Side-chain changes in a minibinder against a MazF family toxin

A binder for this site has to cover nonpolar side chains while satisfying the charged and polar groups set among them. The target is the MazF family toxin component of a toxin-antitoxin system from Lentilactobacillus kisonensis, and the binder is a helical protein of 71 residues. All structures and binding effects described here are computed, and none is measured.

Target sequence: MMDTNDVLVAFIAYKEKTGGKTRPVLLISKRGRQLSVFRITSKYQSKSPRIQKAYCHIVDWQQANLRKPSWIDVGQTITINSEKIKVVKIGTLSDADVFRLSEFIEKHRLEAK

Starting binder sequence: DEAVRRMKRFVRQALEYLRRKAKRGFSDYSYDILFQLLERLARRFEKKGDKLSPKGRRYLRIIEKRFRRAQ

The site comprises a target helix running from D95 to R109, together with nearby strands and loops. The binder meets it with helix 2, which bears Y29, I33, L37, R40 and R44, and helix 3, which bears Y59, I62 and R66. Every mutation is in the binder. Each mutant is made from and compared with the baseline, the best design so far, which is initially the starting binder.

1. In simulations of the complex, the Y29L, L34S, Q36N, R66A mutant is predicted to bind far less favorably than the baseline. In the baseline, Y29 rests against target I28, F38, T77 and I105, L34 meets target S102, Q36 hydrogen-bonds to target N5, and R66 engages target S102 and E106. Every replacement is smaller, so nonpolar cover and polar reach probably shrink together. No reliable complex emerges, and the mutations are dropped.

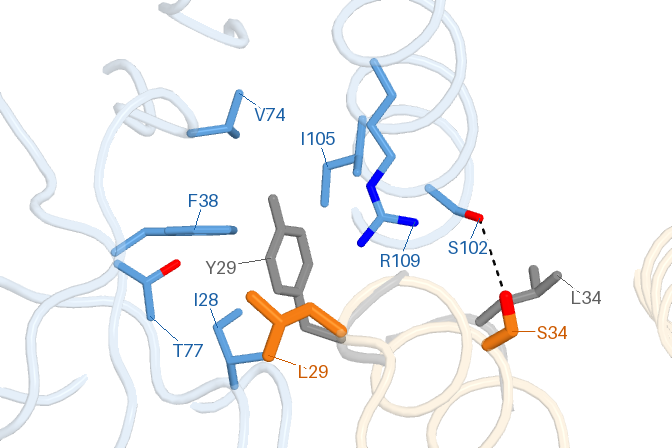
Y29L and L34S near target I28, F38, S102 and I105, with old side chains in gray, new ones in orange and target residues in blue. The close-ups each come from a single predicted structure, whose polar contacts are dashed; only those that persist from model to model count as bonds in the text.

2. The combination I33L, R40Q, Y59L, R66E severely impairs predicted binding and leaves the binder's placement uncertain. R40Q removes a charge paired with target D95, and R66E puts an acid where arginine paired with target E106. The leucines reshape contacts with target L101 and S102 (position 33) and target D95 and F99 (position 59). The charge changes are plausible causes, but neither is isolated.

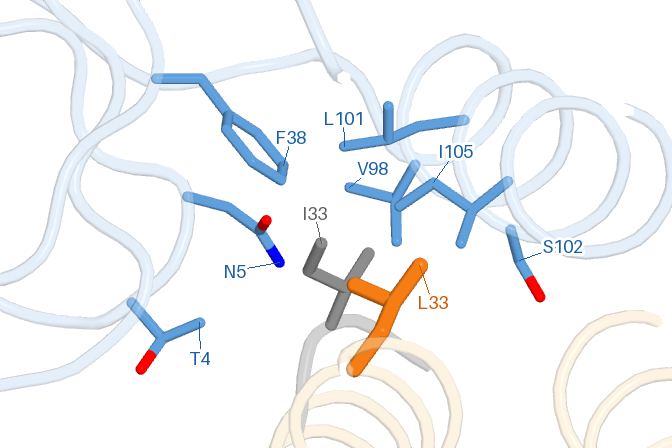
I33L near target N5, V98, L101 and S102.

3. With I33V, the binder is expected to bind about as tightly. The shorter side chain on helix 2 gives up target L101 but meets target N5 and V98, keeping both its contact with target S102 and the backbone hydrogen bond to N5. Binder S30 gains a backbone hydrogen bond to target S102. These exchanges appear to balance, and the baseline keeps I33.

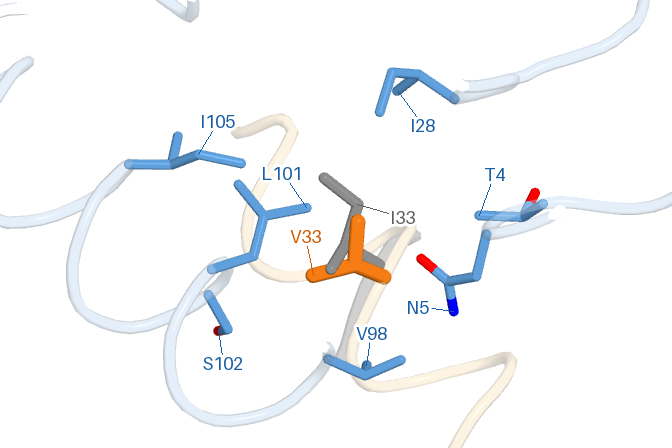
I33V near target N5, V98, L101 and S102.

4. With I33V, L37M, R44K and I62V in place, predicted binding falls steeply, and no dependable arrangement is found. The substitutions are conservative, but they alter L37, which lies against target D95, V98 and F99, along with R44, which pairs with D95, and I62, which also meets F99. Since I33V alone is neutral, the loss probably involves the others, perhaps through a looser fit around target F99.

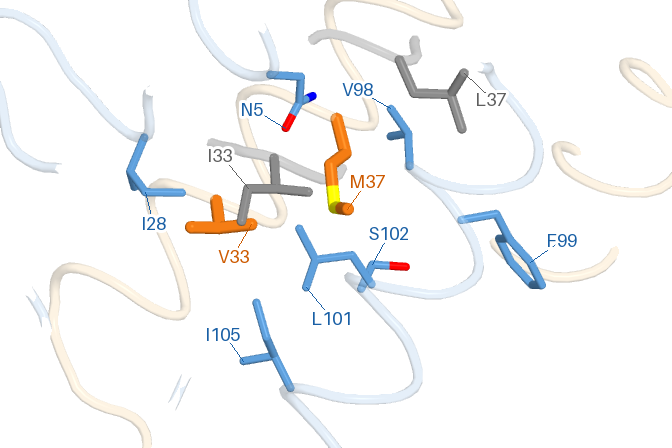
I33V and L37M near target V98, F99, L101 and S102.

5. L37R, when placed in the baseline, shifts predicted binding very unfavorably. Leucine in the middle of helix 2 covers target V98 and F99 and adjoins target D95. Although arginine might seem a partner for that aspartate, the mutant has no well-defined bound position. The likely cost is forcing a long, charged group onto a nonpolar patch.

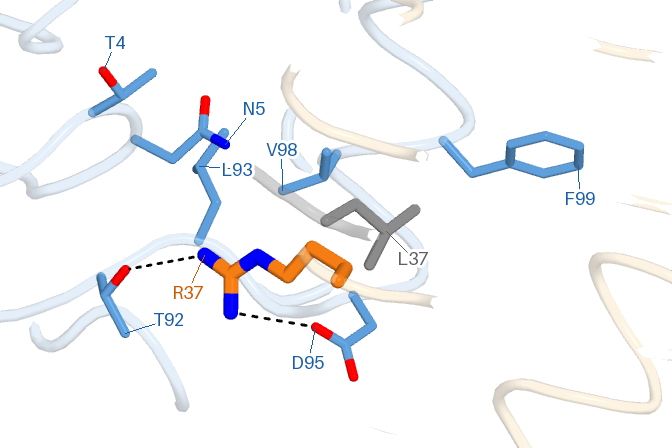
L37R near target D95, V98 and F99.

6. The G25S, D32L, I33V, Q36L mutant is computed to bind far less favorably and cannot be placed with confidence. Binder G25, in a loop, only grazes target R31, and binder D32 only brushes target T4, I28 and S29. Q36L has the clearest chemical cost, since leucine cannot supply the side-chain hydrogen bond to target N5. Replacing glycine could also strain the loop.

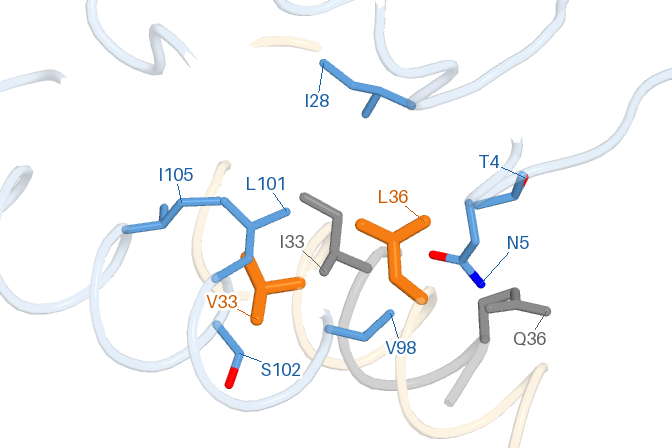
I33V and Q36L near target T4, N5, L101 and S102.

7. The set I33L, Q36L, R44K, R66K impairs modelled binding. Both lysines keep their salt bridges, to target D95 and E106 respectively, but K66 lacks arginine's hydrogen bond to target S102. L33 and L36 both lose their hydrogen bonds to target N5, although binder Y29 gains one. Binder Y29 also leaves target T77, and L37 leaves target V98. Preserving charge and nonpolar bulk seems insufficient when the finer fit changes.

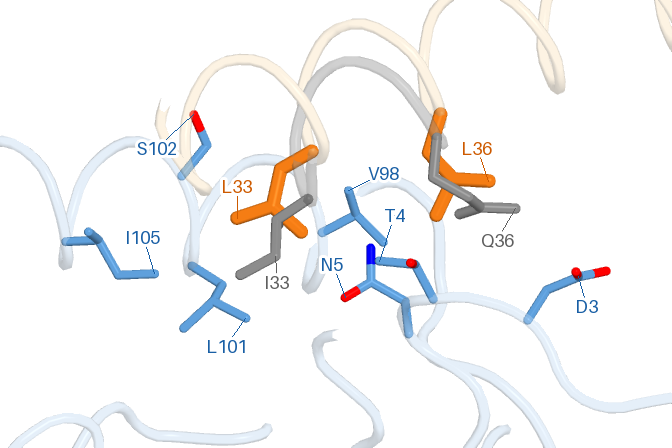
I33L and Q36L near target T4, N5, V98 and S102.

8. With Y29E, I33V, I62A and R66E, the binder is expected to bind less tightly. E29 still meets target I28 and F38 and forms a salt bridge to target R109, but it gives up target T77 and I105, and binder D28 loses its own bridge to R109. A62 and E66 make no lasting contact, and binder Y59 leaves target F99. Helix 3 thus loses much of its hold, which new contacts from binder S27 and S30 apparently cannot offset.

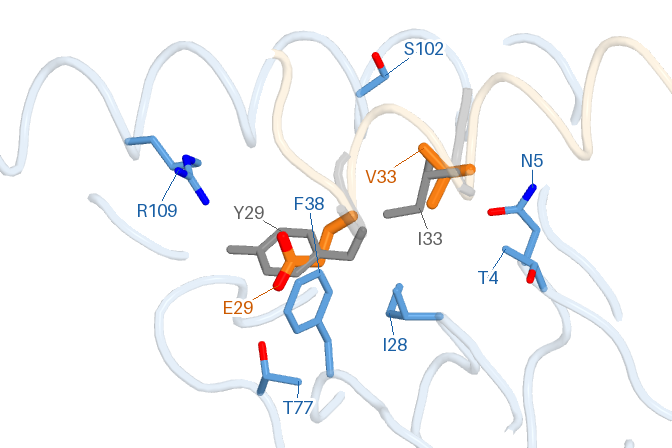
I33V and Y29E near target N5, I28, F38 and R109.

9. With S30A, D32E, I33V and I62L in place, computed binding drops sharply, leaving no credible complex to inspect. Alanine removes the hydroxyl of S30, a residue hydrogen-bonded to target R109. E32 lengthens an acid near target I28, and L62 changes the branching beside target F99. The baseline contacts do not reveal which change matters.

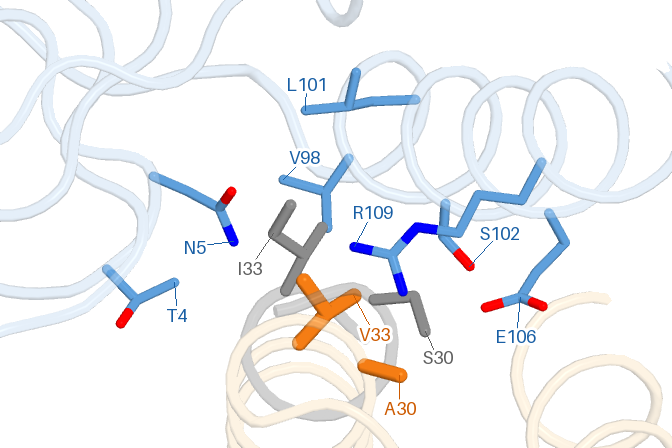
I33V and S30A near target N5, S102, E106 and R109.

10. R44E shifts predicted binding unfavorably. R44, late in helix 2, forms a salt bridge with target D95, so glutamate would turn an attraction into a repulsion. The mutant's position is unresolved, but this single mutation supports a preference for positive charge here.

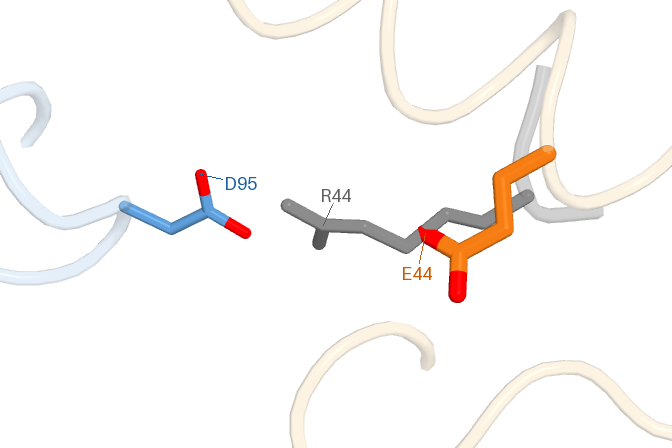
R44E near target D95.

11. The Y59Q mutant is predicted to bind less favorably than the baseline. The tyrosine on helix 3 lies against target D95 and F99, whereas glutamine only skims target D95 and A96. Binder I63 picks up contact with F99, and R66 with target E103, without making up the difference. A broad aromatic ring probably covers this patch better than a flexible amide.

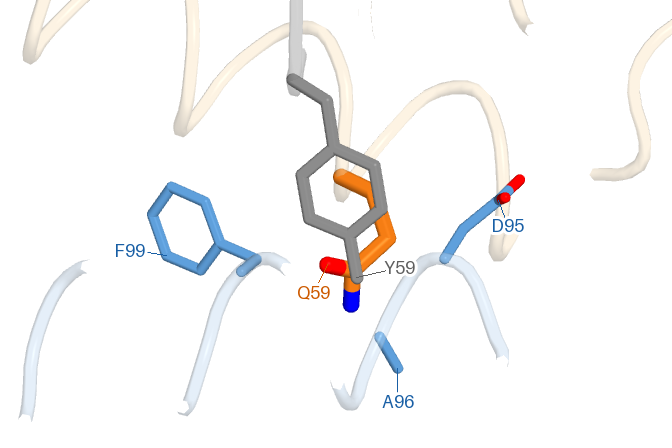
Y59Q near target D95, A96 and F99.

12. Together, Y29R, I33T, R44K and Y59F greatly impair predicted binding, and the model settles on no trustworthy complex. R29 would bring charge to the nonpolar surface of target I28, F38 and I105, and T33 a hydroxyl toward target L101. These look more disruptive than K44 and F59, which preserve charge and ring near target D95, though the effects cannot be separated.

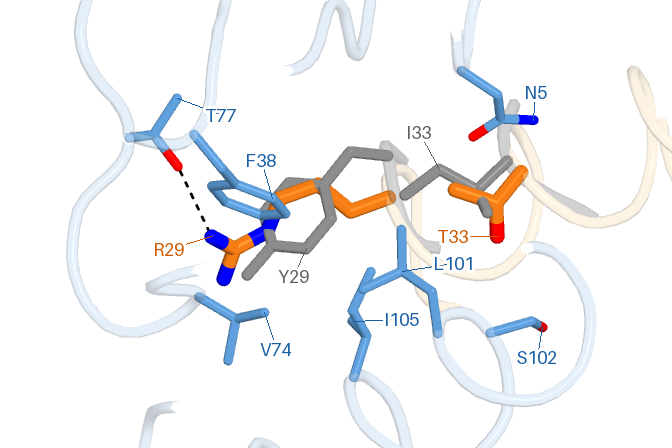
Y29R and I33T near target N5, F38, L101 and I105.

13. With I33R, F35Y, A42V and K65R, the binder is expected to bind far less tightly, and its docking is uncertain. Of the original residues, only I33 makes steady contact with the target. Arginine in its close-fitting place against target L101 and S102 is the leading suspect, although the other mutations could disturb the binder's fold.

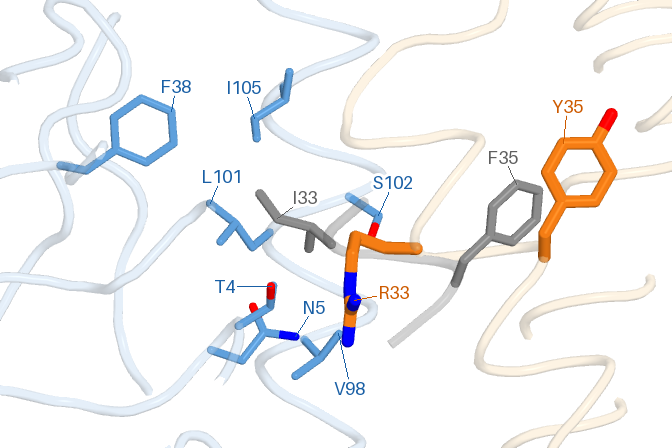
I33R and F35Y near target N5, V98, L101 and S102.

14. With Y29P, I33V, R57Q and I62A in place, predicted binding rises, and this mutant becomes the baseline. P29 retains target I28, F38 and I105 while releasing T77, and it sits at the start of helix 2, where proline is readily accommodated. V33 behaves as in mutant 3, A62 still reaches target F99, and Q57 makes no steady contact. Binder S30 now hydrogen-bonds to both the backbone and side chain of target S102. Smaller residues may let the helices seat more closely, but no single mutation can be credited.

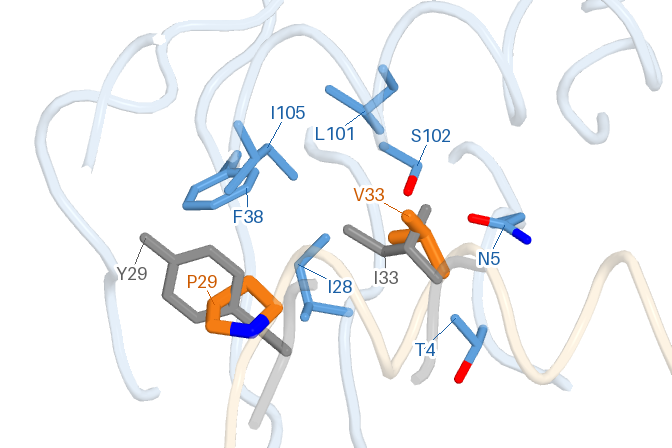
I33V and Y29P near target N5, I28, F38 and I105.

15. L60Y, when placed in the new baseline, shifts predicted binding very favorably and is carried forward. Neither leucine nor tyrosine at this helix 3 position makes sustained contact with the target, and the only gain is binder D32 settling against target I28. The contacts do not explain so large an effect. Tyrosine may act indirectly, through the packing of the binder's own helices.

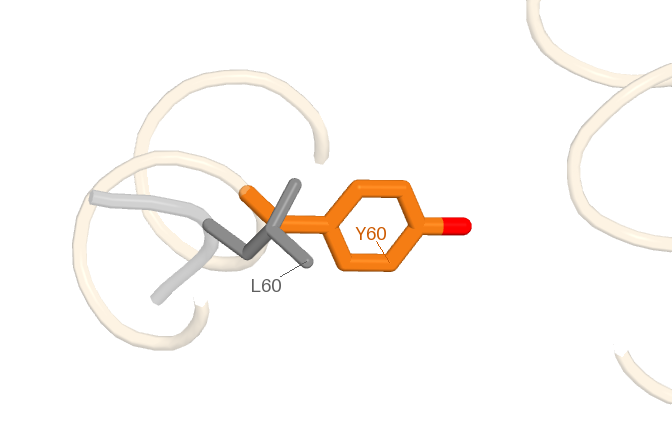
L60Y, with no target residue close enough to be drawn.

16. In simulation, the L34E, R40Q, Y59W, R66E mutant is predicted to bind far less favorably and yields no reliable structure of the complex. E34 places an acid where leucine covers target F99 and S102, and W59 enlarges the ring beside F99. As in mutant 2, R40Q and R66E remove the positive partners of target D95 and E106. That pair accompanies a large loss both times, though always with other changes.

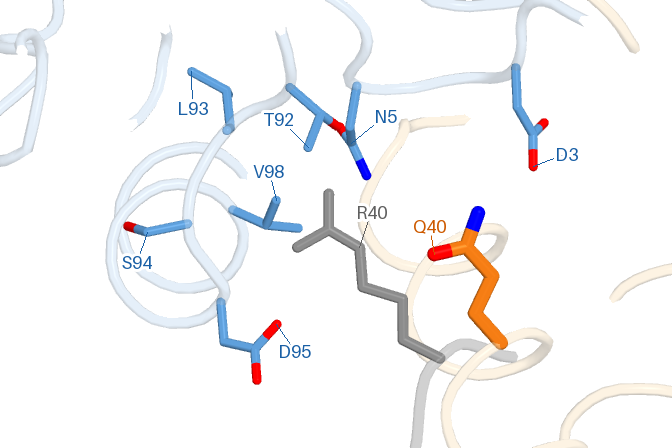
R40Q near target T92, L93 and D95, with the mutant laid onto the earlier design's pose.

17. The combination S30L, D32M, R40Y, L41N strongly impairs modelled binding, with no convincing placement. Leucine may crowd the spot where S30 hydrogen-bonds to target S102. Tyrosine cannot reproduce the way R40 pairs with target D95 while hydrogen-bonding to target T92 and the L93 backbone. M32 alters a contact with target I28, and N41 makes polar a position at the fringe of target D95.

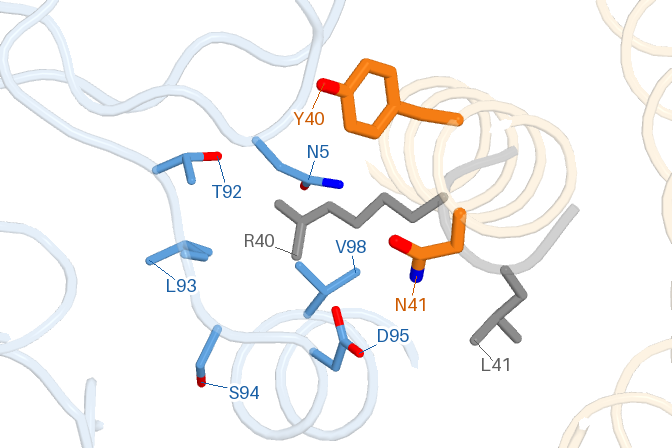
R40Y and L41N near target T92, L93 and D95, with the mutant laid onto the earlier design's pose.

18. With Q13K, S30A, D32I and D50G, the binder is expected to bind more tightly, and all are retained. A30 gives up serine's additional hydrogen bonding but keeps its backbone bond to target S102 and its contact with target I105. I32 offers target I28 a nonpolar partner in place of an acid, and binder D28 no longer lies close to the like-charged target E106. K13 and G50 make no steady contact. Better nonpolar matching is a plausible cause, and S30A, also present in mutant 9, is evidently tolerated in this setting.

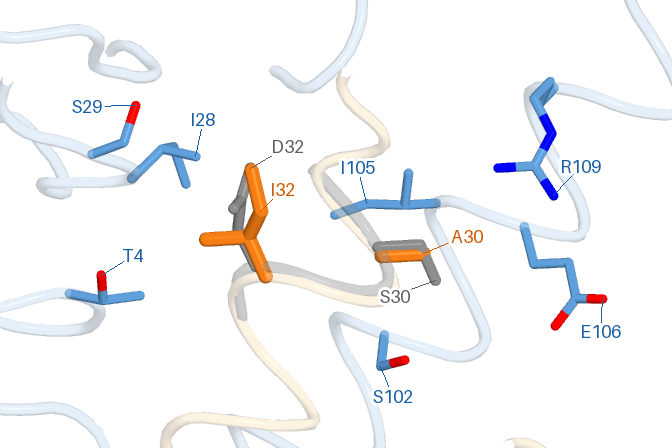
S30A and D32I near target I28, S102, I105 and E106.

Mutant 18 is the best design overall, with a confidently modelled interface and far better predicted binding than the starting binder. It carries Q13K, Y29P, S30A, D32I, I33V, D50G, R57Q, L60Y and I62A.

Final binder sequence: DEAVRRMKRFVRKALEYLRRKAKRGFSDPAYIVLFQLLERLARRFEKKGGKLSPKGQRYYRAIEKRFRRAQ

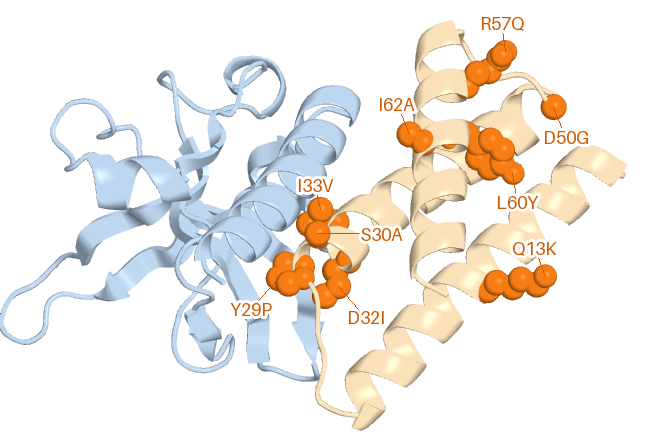
The whole final complex, with the target in pale blue, the binder in pale orange and side chains that differ from the start as orange spheres.

For this target, the predictions favor compact, nonpolar side chains at the start of helix 2: P29 against target F38 and I105, A30 beside target S102 and I105, I32 against target I28, and V33 against target L101 and S102. These enter the design in groups, so their individual value is uncertain. Around target F99, the favored binder has L34, L37, Y59 and A62, with single mutants supporting leucine over arginine at 37 and tyrosine over glutamine at 59. Behind the interface, tyrosine at 60 gives the one large predicted gain traceable to a single mutation.

The predictions also favor matched polar partners around this core. Binder R40 and R44 pair with target D95, R66 with target S102 and E106, D28 with target R109, and Q36 with target N5. They argue most directly against an acid at binder position 44 and against introducing charge at 37. On weaker evidence from combined mutants, it also seems best to avoid charge at 29, 33 and 34, bulk at 30, and removal of Q36, R40 or R66.